# Fitting a helical minibinder to a HEPN domain

A surface that mixes hydrocarbon with charge poses a double problem. A partner must cover the nonpolar side chains while leaving each nearby charged group either in water or suitably paired. The largely helical site considered here, on a HEPN domain-containing protein from Bifidobacterium, is such a surface, and its partner is an 87-residue minibinder. All structures and effects on binding are computed predictions, not measurements.

Target sequence: MESVVESDVKRELEDKRRSLNELIETVDNFKNSGESDDAVENCLTRFLMLRACGYVEHVFRRSVCFYVERKAGVGVRELVDNARFARGLNPKRESIKEILKPLDSKLYDDFLKLLGDGDDLDSLVKSRNKIAHGGSDNCTKRRSIEQGKLAIKIGDWFLKNFFN

Starting binder: MSEEERRRLEEMLAEFLSAYEEYVAGIRLFKEAAPAKMRYLRRAIEEGDENALKTARAILKFMREIVELAEEAEEAIEAIEEALRRE

Backbone model:
Amino acid sequence: MESVVESDVKRELEDKRRSLNELIETVDNFKNSGESDDAVENCLTRFLMLRACGYVEHVFRRSVCFYVERKAGVGVRELVDNARFARGLNPKRESIKEILKPLDSKLYDDFLKLLGDGDDLDSLVKSRNKIAHGGSDNCTKRRSIEQGKLAIKIGDWFLKNFFN
Amino acid sequence: MSEEERRRLEEMLAEFLSAYEEYVAGIRLFKEAAPAKMRYLRRAIEEGDENALKTARAILKFMREIVELAEEAEEAIEAIEEALRRE
Repeated sequence: MESVVESDVKRELEDKRRSLNELIETVDNFKNSGESDDAVENCLTRFLMLRACGYVEHVFRRSVCFYVERKAGVGVRELVDNARFARGLNPKRESIKEILKPLDSKLYDDFLKLLGDGDDLDSLVKSRNKIAHGGSDNCTKRRSIEQGKLAIKIGDWFLKNFFN
Repeated sequence: MSEEERRRLEEMLAEFLSAYEEYVAGIRLFKEAAPAKMRYLRRAIEEGDENALKTARAILKFMREIVELAEEAEEAIEAIEEALRRE
């Protein structure tokens, strides 16, 4: 029987997934009617980058916590404590490696295949940090949509492999 | 304080920080765009353009979602305070 905790976490993640997809569609369908609309488009574009990165962080954290609750041992518990202490607020490639590889190297290798050789995930994290701190960024409409879709792809991988 | 209680407090603190940071960033973005958003909403209403109205409703929904992050942060604070009282 699937636990109530597992069912609640799945529902939470699916709601966040739905909300992120709604934001992607809003940005993609936004019709800019002139310079007065530039500020609205820029706001939605940057918000999409924030939400995309936040979604990856959330799915990563919830997946690891759920895994630990089911399979907690002394070594697994120590790994999770380190990840929680470090907060894992930046879901960059190295942060995910530090947690996934010791947990299950086969899953980590599969995750690497999902990401490929590029640095799109780390670029998303960098862009989110610039936006969050008010820094200058080169966030474009097309880029934000691509990053939102990447976040969905990563989230679906975690859902399939940790909650299936 | 037990090890389990310490771990739970650390999780609550992480939830608070995550919700708070996203709230601050979201509020900043929407505050910067506030005059333009109000003009966009007003124009969508006046013109009755169905696509513009759909976008306007989405913008309001996203603003509500940002406000909900403040509620999440407050809930985390309350949970931390309750845990500390038990000590």

Each mutant is compared with its parent, the best design so far, and its substitutions are carried forward only if predicted binding improves.

## 1. A25T and F62W

Binder A25, in helix 1, rests on target L50 and A132, while F62, in helix 3, meets target L23, T26 and F47. With both substitutions, predicted binding deteriorates. T25 keeps the same neighbours, but W62 exchanges target L23 and T26 for C43 and L44. The larger ring may fit poorly, or the threonine hydroxyl may be costly to bury.

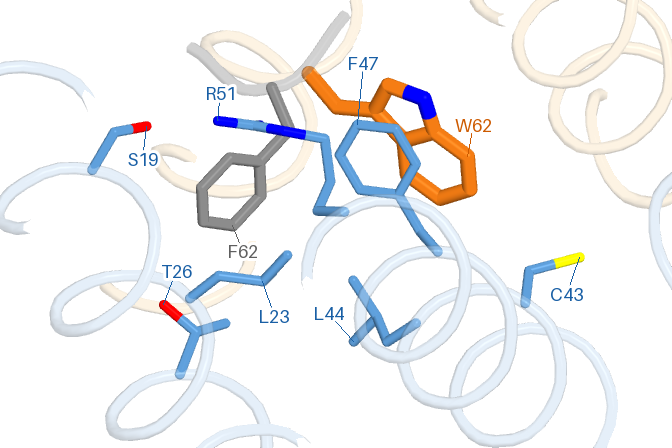
F62W near target L23, T26, C43, L44 and F47, with the old side chain gray, the new one orange and target residues blue. Here and below, any dashes link polar atoms that lie close in one sampled model; some don't hold up in repeat predictions, and the text doesn't count them.

## 2. R7L and F30L

In helix 1, binder R7 pairs with target D81 but lies against the like-charged R77. Binder F30 covers target C43 and F47. Predicted affinity is maintained. The binder shifts, with L7 reaching target C65, V76, L79 and V80 and L30 only grazing target C43. A gain at one end of the helix may offset a loss at the other.

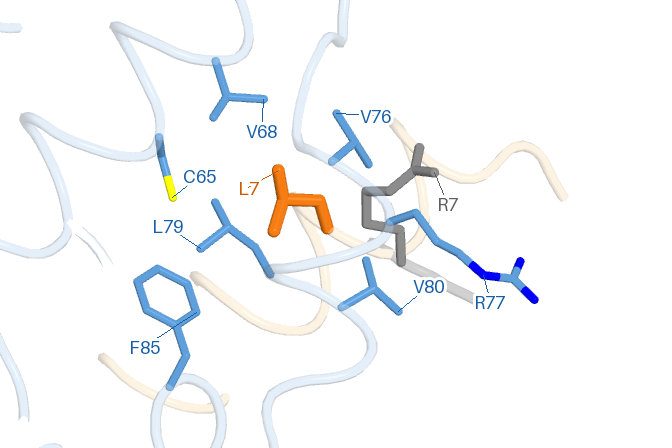
R7L with target C65, V76, R77, L79 and V80.

## 3. R7L and A25V

Binder R7, beside target R77 and D81, now changes together with A25, which touches target L50 and A132. This mutant is predicted to bind more avidly and becomes the parent. L7 settles among target V76, L79, V80 and F85, V25 keeps alanine's partners, and binder E11 gains a salt bridge to target R62. Leucine plausibly replaces repulsion with nonpolar burial, though valine may also contribute.

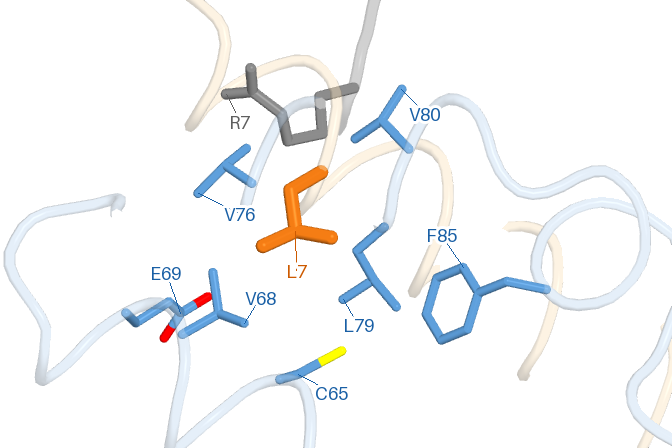
R7L with target V76, L79, V80 and F85.

## 4. R6M and L7V

Binder R6 brushes target V80 and D81, and L7 occupies the nonpolar patch around target V80. Were the binder to adopt these substitutions, the expected result would be a loss of binding. M6 finds no lasting partner, and V7 meets target N82 instead. Valine may be too short to fill the patch.

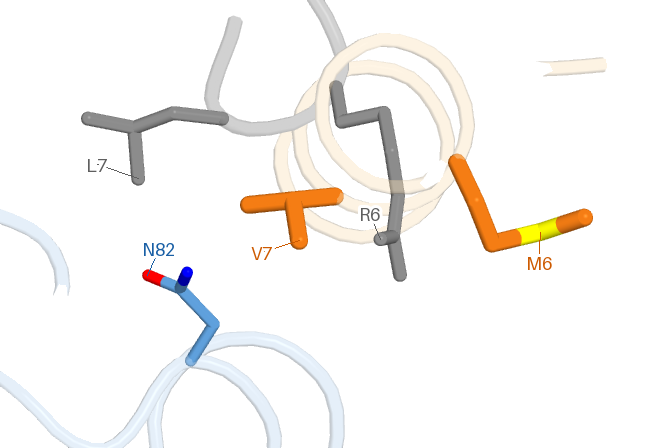
L7V and R6M with target N82, the old binder superimposed on the new pose.

## 5. E11K and F30S

Binder E11 pairs with target R62 and touches C65, close to E69. Binder F30 covers target C43 and F47. Modelled binding deteriorates. K11 only skims target A86, S30 barely reaches target C43, and binder L7 loses part of its patch. Charge reversal beside an arginine and removal of a ring are both plausible causes.

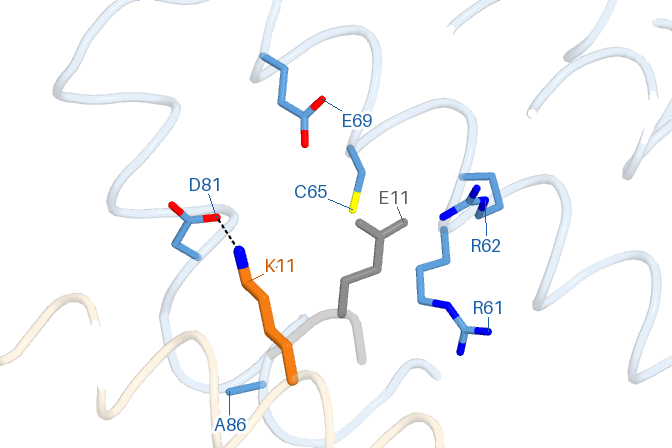
E11K with target R62, C65, E69 and A86.

## 6. F30M and I59L

Binder F30 lies on target C43 and F47, and I59, in helix 3, on target L44. Predicted affinity decreases sharply. M30 retains only a faint contact with target C43, L59 moves to target V40, and binder F62 leaves target E22, L23 and T26. Both replacements are nonpolar, which suggests that shape matters here.

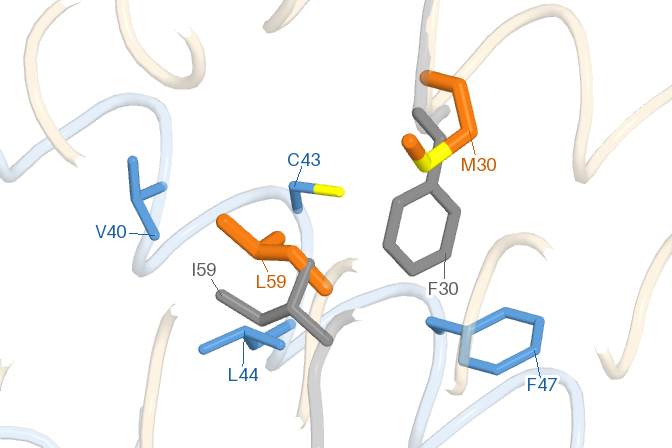
I59L and F30M with target V40, C43, L44 and F47.

## 7. A14L and F30L

Binder A14, in helix 1, sits against target R61, and F30 against target C43 and F47. The mutant is expected to bind far less avidly. L14 merely grazes target R84, L30 has no stable contact, and binder L7 loses target V76 and V80. Since F30L is tolerated in mutant 2, crowding at position 14 is a reasonable suspect, although the backgrounds differ.

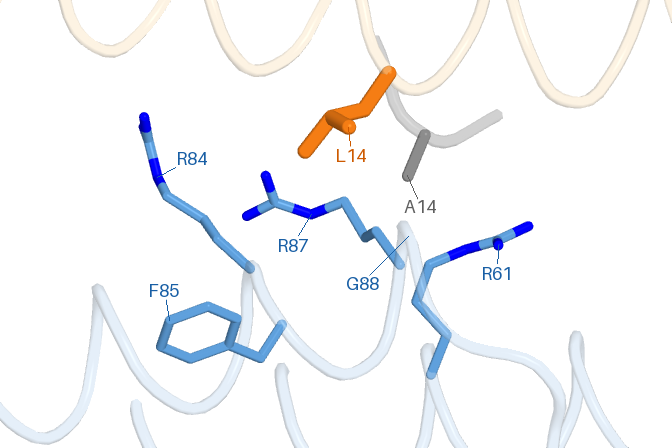
A14L with target R61, R84 and F85.

## 8. A36V and T55L

Binder A36, in helix 2, lightly touches target S36, A39 and V40. Binder T55, in helix 3, rests on the target's F30. These substitutions would bring a large predicted loss of binding. The binder repositions, with L55 on target V40, V36 just reaching target A39 and L7 partly dislodged. Added bulk may prevent the helices from seating together.

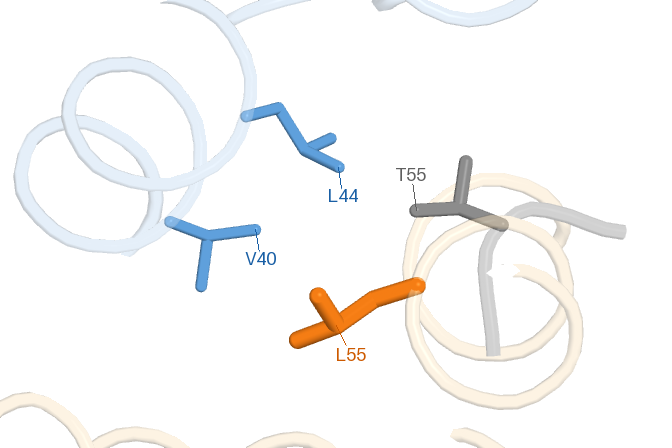
T55L with target V40 and L44, the old binder superimposed on the new pose.

## 9. L7M and E10K

Binder L7 fills its nonpolar patch, while nearby E10 skims target V80, F85 and A86. Computed binding holds steady. M7 makes only glancing contacts, but K10 lies against target F85 and forms a salt bridge with target D81. The new ion pair may compensate for lost burial.

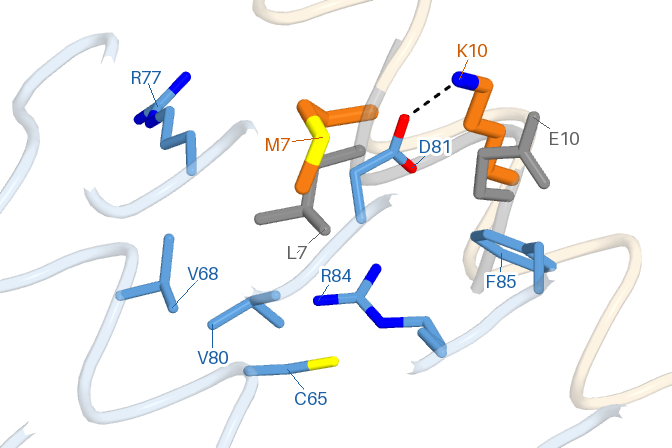
L7M and E10K with target V80, D81, R84 and F85.

## 10. S18M and F30Y

Binder S18, midway along helix 1, barely meets target E57 and R61, and F30 covers target C43 and F47. Modelled affinity decreases. M18 lies along target G54, E57 and H58, but Y30 has no settled partner, and binder L29 and I59 lose target I131 and L44, respectively. The added packing apparently fails to repay these losses.

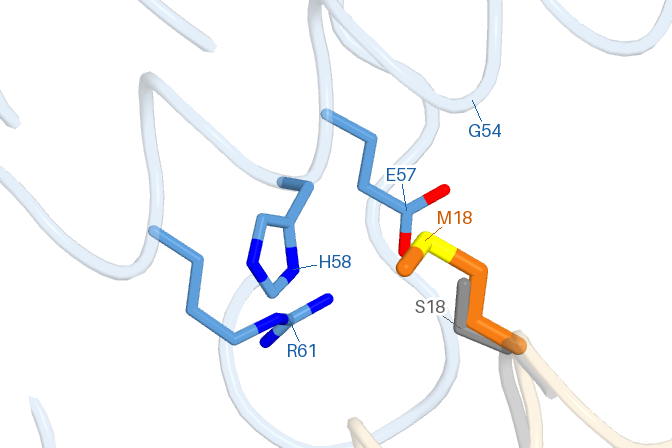
S18M with target G54, E57, H58 and R61.

## 11. E11R and R28L

Binder E11 pairs with target R62, and R28, late in helix 1, hydrogen-bonds to the backbone of target I131 and A132. The mutant is predicted to bind less avidly. R11 touches target C65 without a salt bridge, and L28 disengages. Either loss could be responsible, since arginine cannot form an ion pair with arginine and leucine's side chain donates no hydrogen bonds.

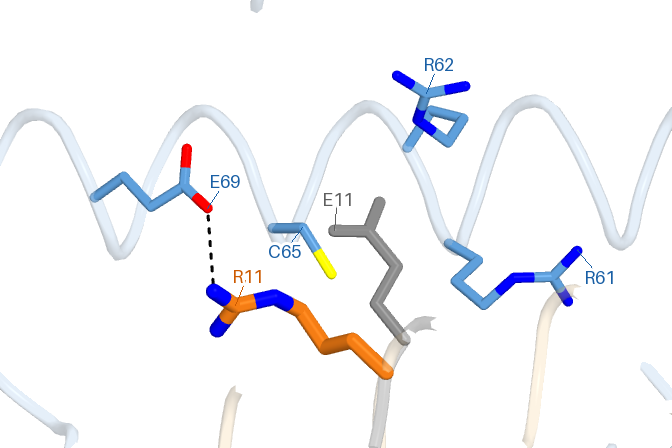
E11R with target R61, R62, C65 and E69.

## 12. R28Y and Y40L

Binder R28 holds the same stretch of target backbone, while Y40, in helix 2, leans on target F30 and D37. The expected result of replacing both is weaker binding. Y28 makes no persistent contact, and L40 only brushes target F30, D37 and V40. The replacements probably lack arginine's flexible reach and tyrosine's broad face.

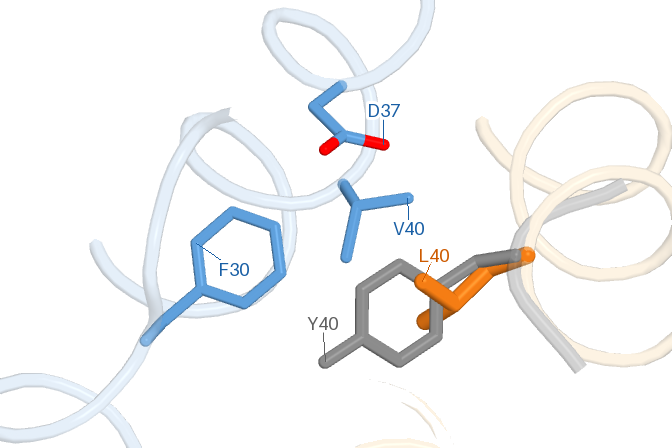
Y40L with target F30, D37 and V40.

## 13. E22K and F30L

Binder E22, in helix 1, forms a salt bridge with target R51, and binder F30 covers target C43 and F47. Predicted binding deteriorates severely. The pose changes, K22 barely reaches target E57, L30 disengages, and even distant binder L7 and E11 lose contacts. Repulsion between the lysine and target R51 may displace the helix.

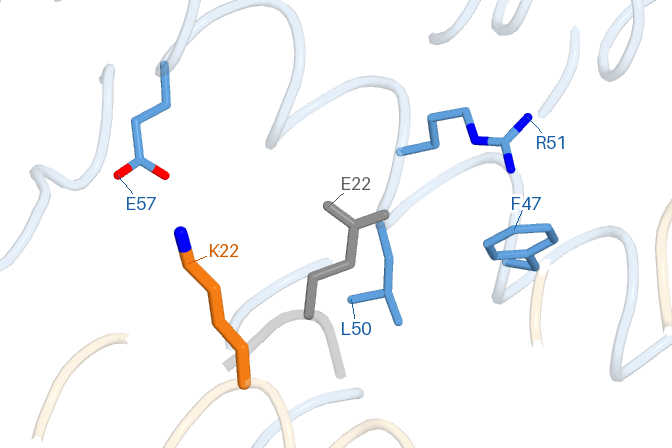
E22K with target F47, L50, R51 and E57.

## 14. E22Q and T55N

Binder E22 pairs with target R51, and T55 rests on target F30. Predicted affinity increases, and this mutant becomes the parent. Q22 hydrogen-bonds to target R51 and lies against L50. N55 keeps target F30 and adds a hydrogen bond to the backbone of target K31. Either amide may help by combining packing with polar bonding. The gain comes even though binder F30 no longer covers target C43 and F47.

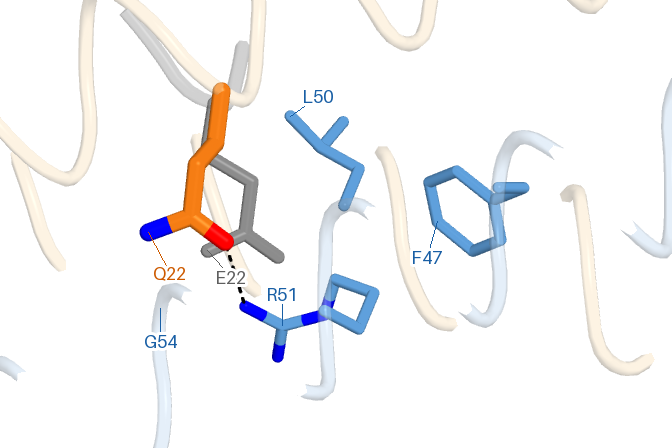
E22Q with target F47, L50, R51 and G54.

## 15. E11D and A58N

Binder E11 pairs with target R62 and lies on R61 and C65. Binder A58, in helix 3, skims target T26, F30 and L44. The mutant is expected to bind far less avidly. D11 switches its salt bridge to target R61, N58 hydrogen-bonds to target T26, and binder Y40 loses a hydrogen bond to target D37. These exchanges do not readily explain so large a decline.

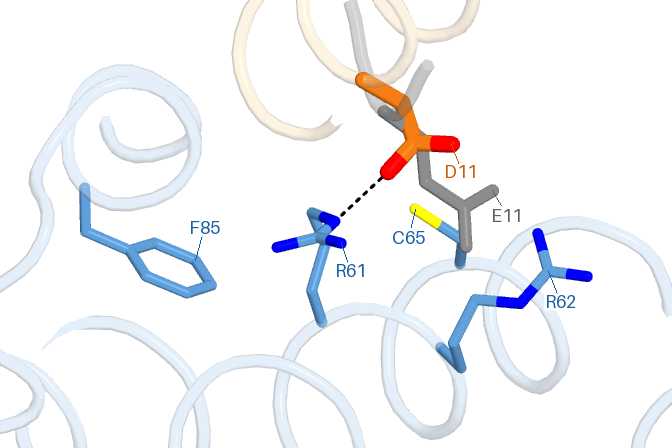
E11D with target R61, R62, C65 and F85.

## 16. E15P and E68Q

Binder E15, in helix 1, hydrogen-bonds to target H58 and pairs with R61. Binder E68, in helix 3, scarcely touches target S19. Adopting both substitutions would cause a large computed loss of binding. P15 only grazes target R61, and Q68 has no regular partner. Proline removes both polar links and lacks a backbone NH, so it may also distort the helix.

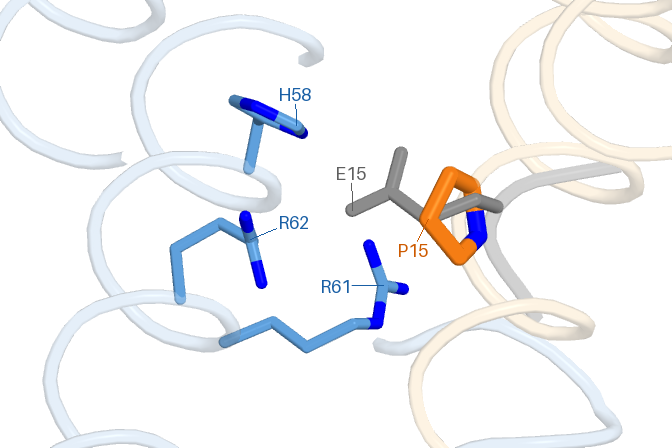
E15P with target H58, R61 and R62.

## What the target asks of a binder

The best design is mutant 14, carrying R7L, E22Q, A25V and T55N. It is predicted to bind far better than the starting binder, with a confidently modelled interface.

Final binder: MSEEERLRLEEMLAEFLSAYEQYVVGIRLFKEAAPAKMRYLRRAIEEGDENALKNARAILKFMREIVELAEEAEEAIEAIEEALRRE

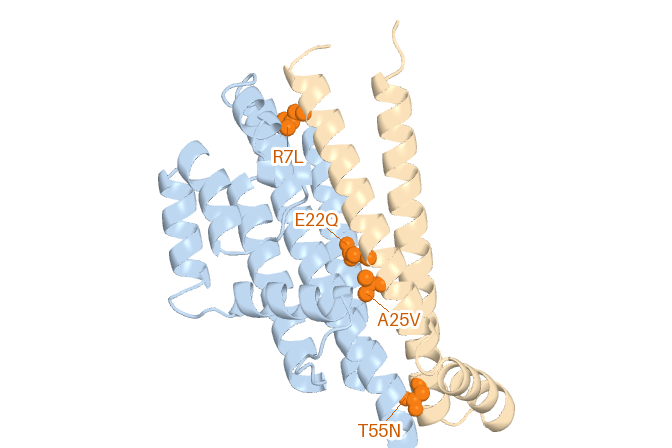
The final complex, with the target pale blue, the binder pale orange and side chains that differ from the start as orange spheres.

Because the substitutions come in pairs, preferences at single positions are inferences. Along binder helix 1, the predictions favor leucine at 7 for the patch around target V80 and F85, and nonpolar V25 and L29 for the surface around target F47, L50 and A132. Among these anchors, they favor glutamates at 11 and 15 facing target R62 and R61, a small residue at 14, glutamine at 22 beside target R51, and arginine at 28 for the target backbone.

On the other helices, the favored binder residues are Y40 and N55 around target F30, and F62, I66 and L69 against target F47. Binder K61, E65 and E72 border this packing with salt bridges to target E22, R51 and K16, respectively.

The predictions disfavor mutants with positive charge at binder position 11 or 22, shorter side chains at 7 or 11, leucine at 14 or 55, or proline within helix 1. No mutant replacing binder F30 improves, although its original packing appears dispensable. Even conservative exchanges deserve caution, since the modelled interface seems to depend on reach and shape as well as on charge.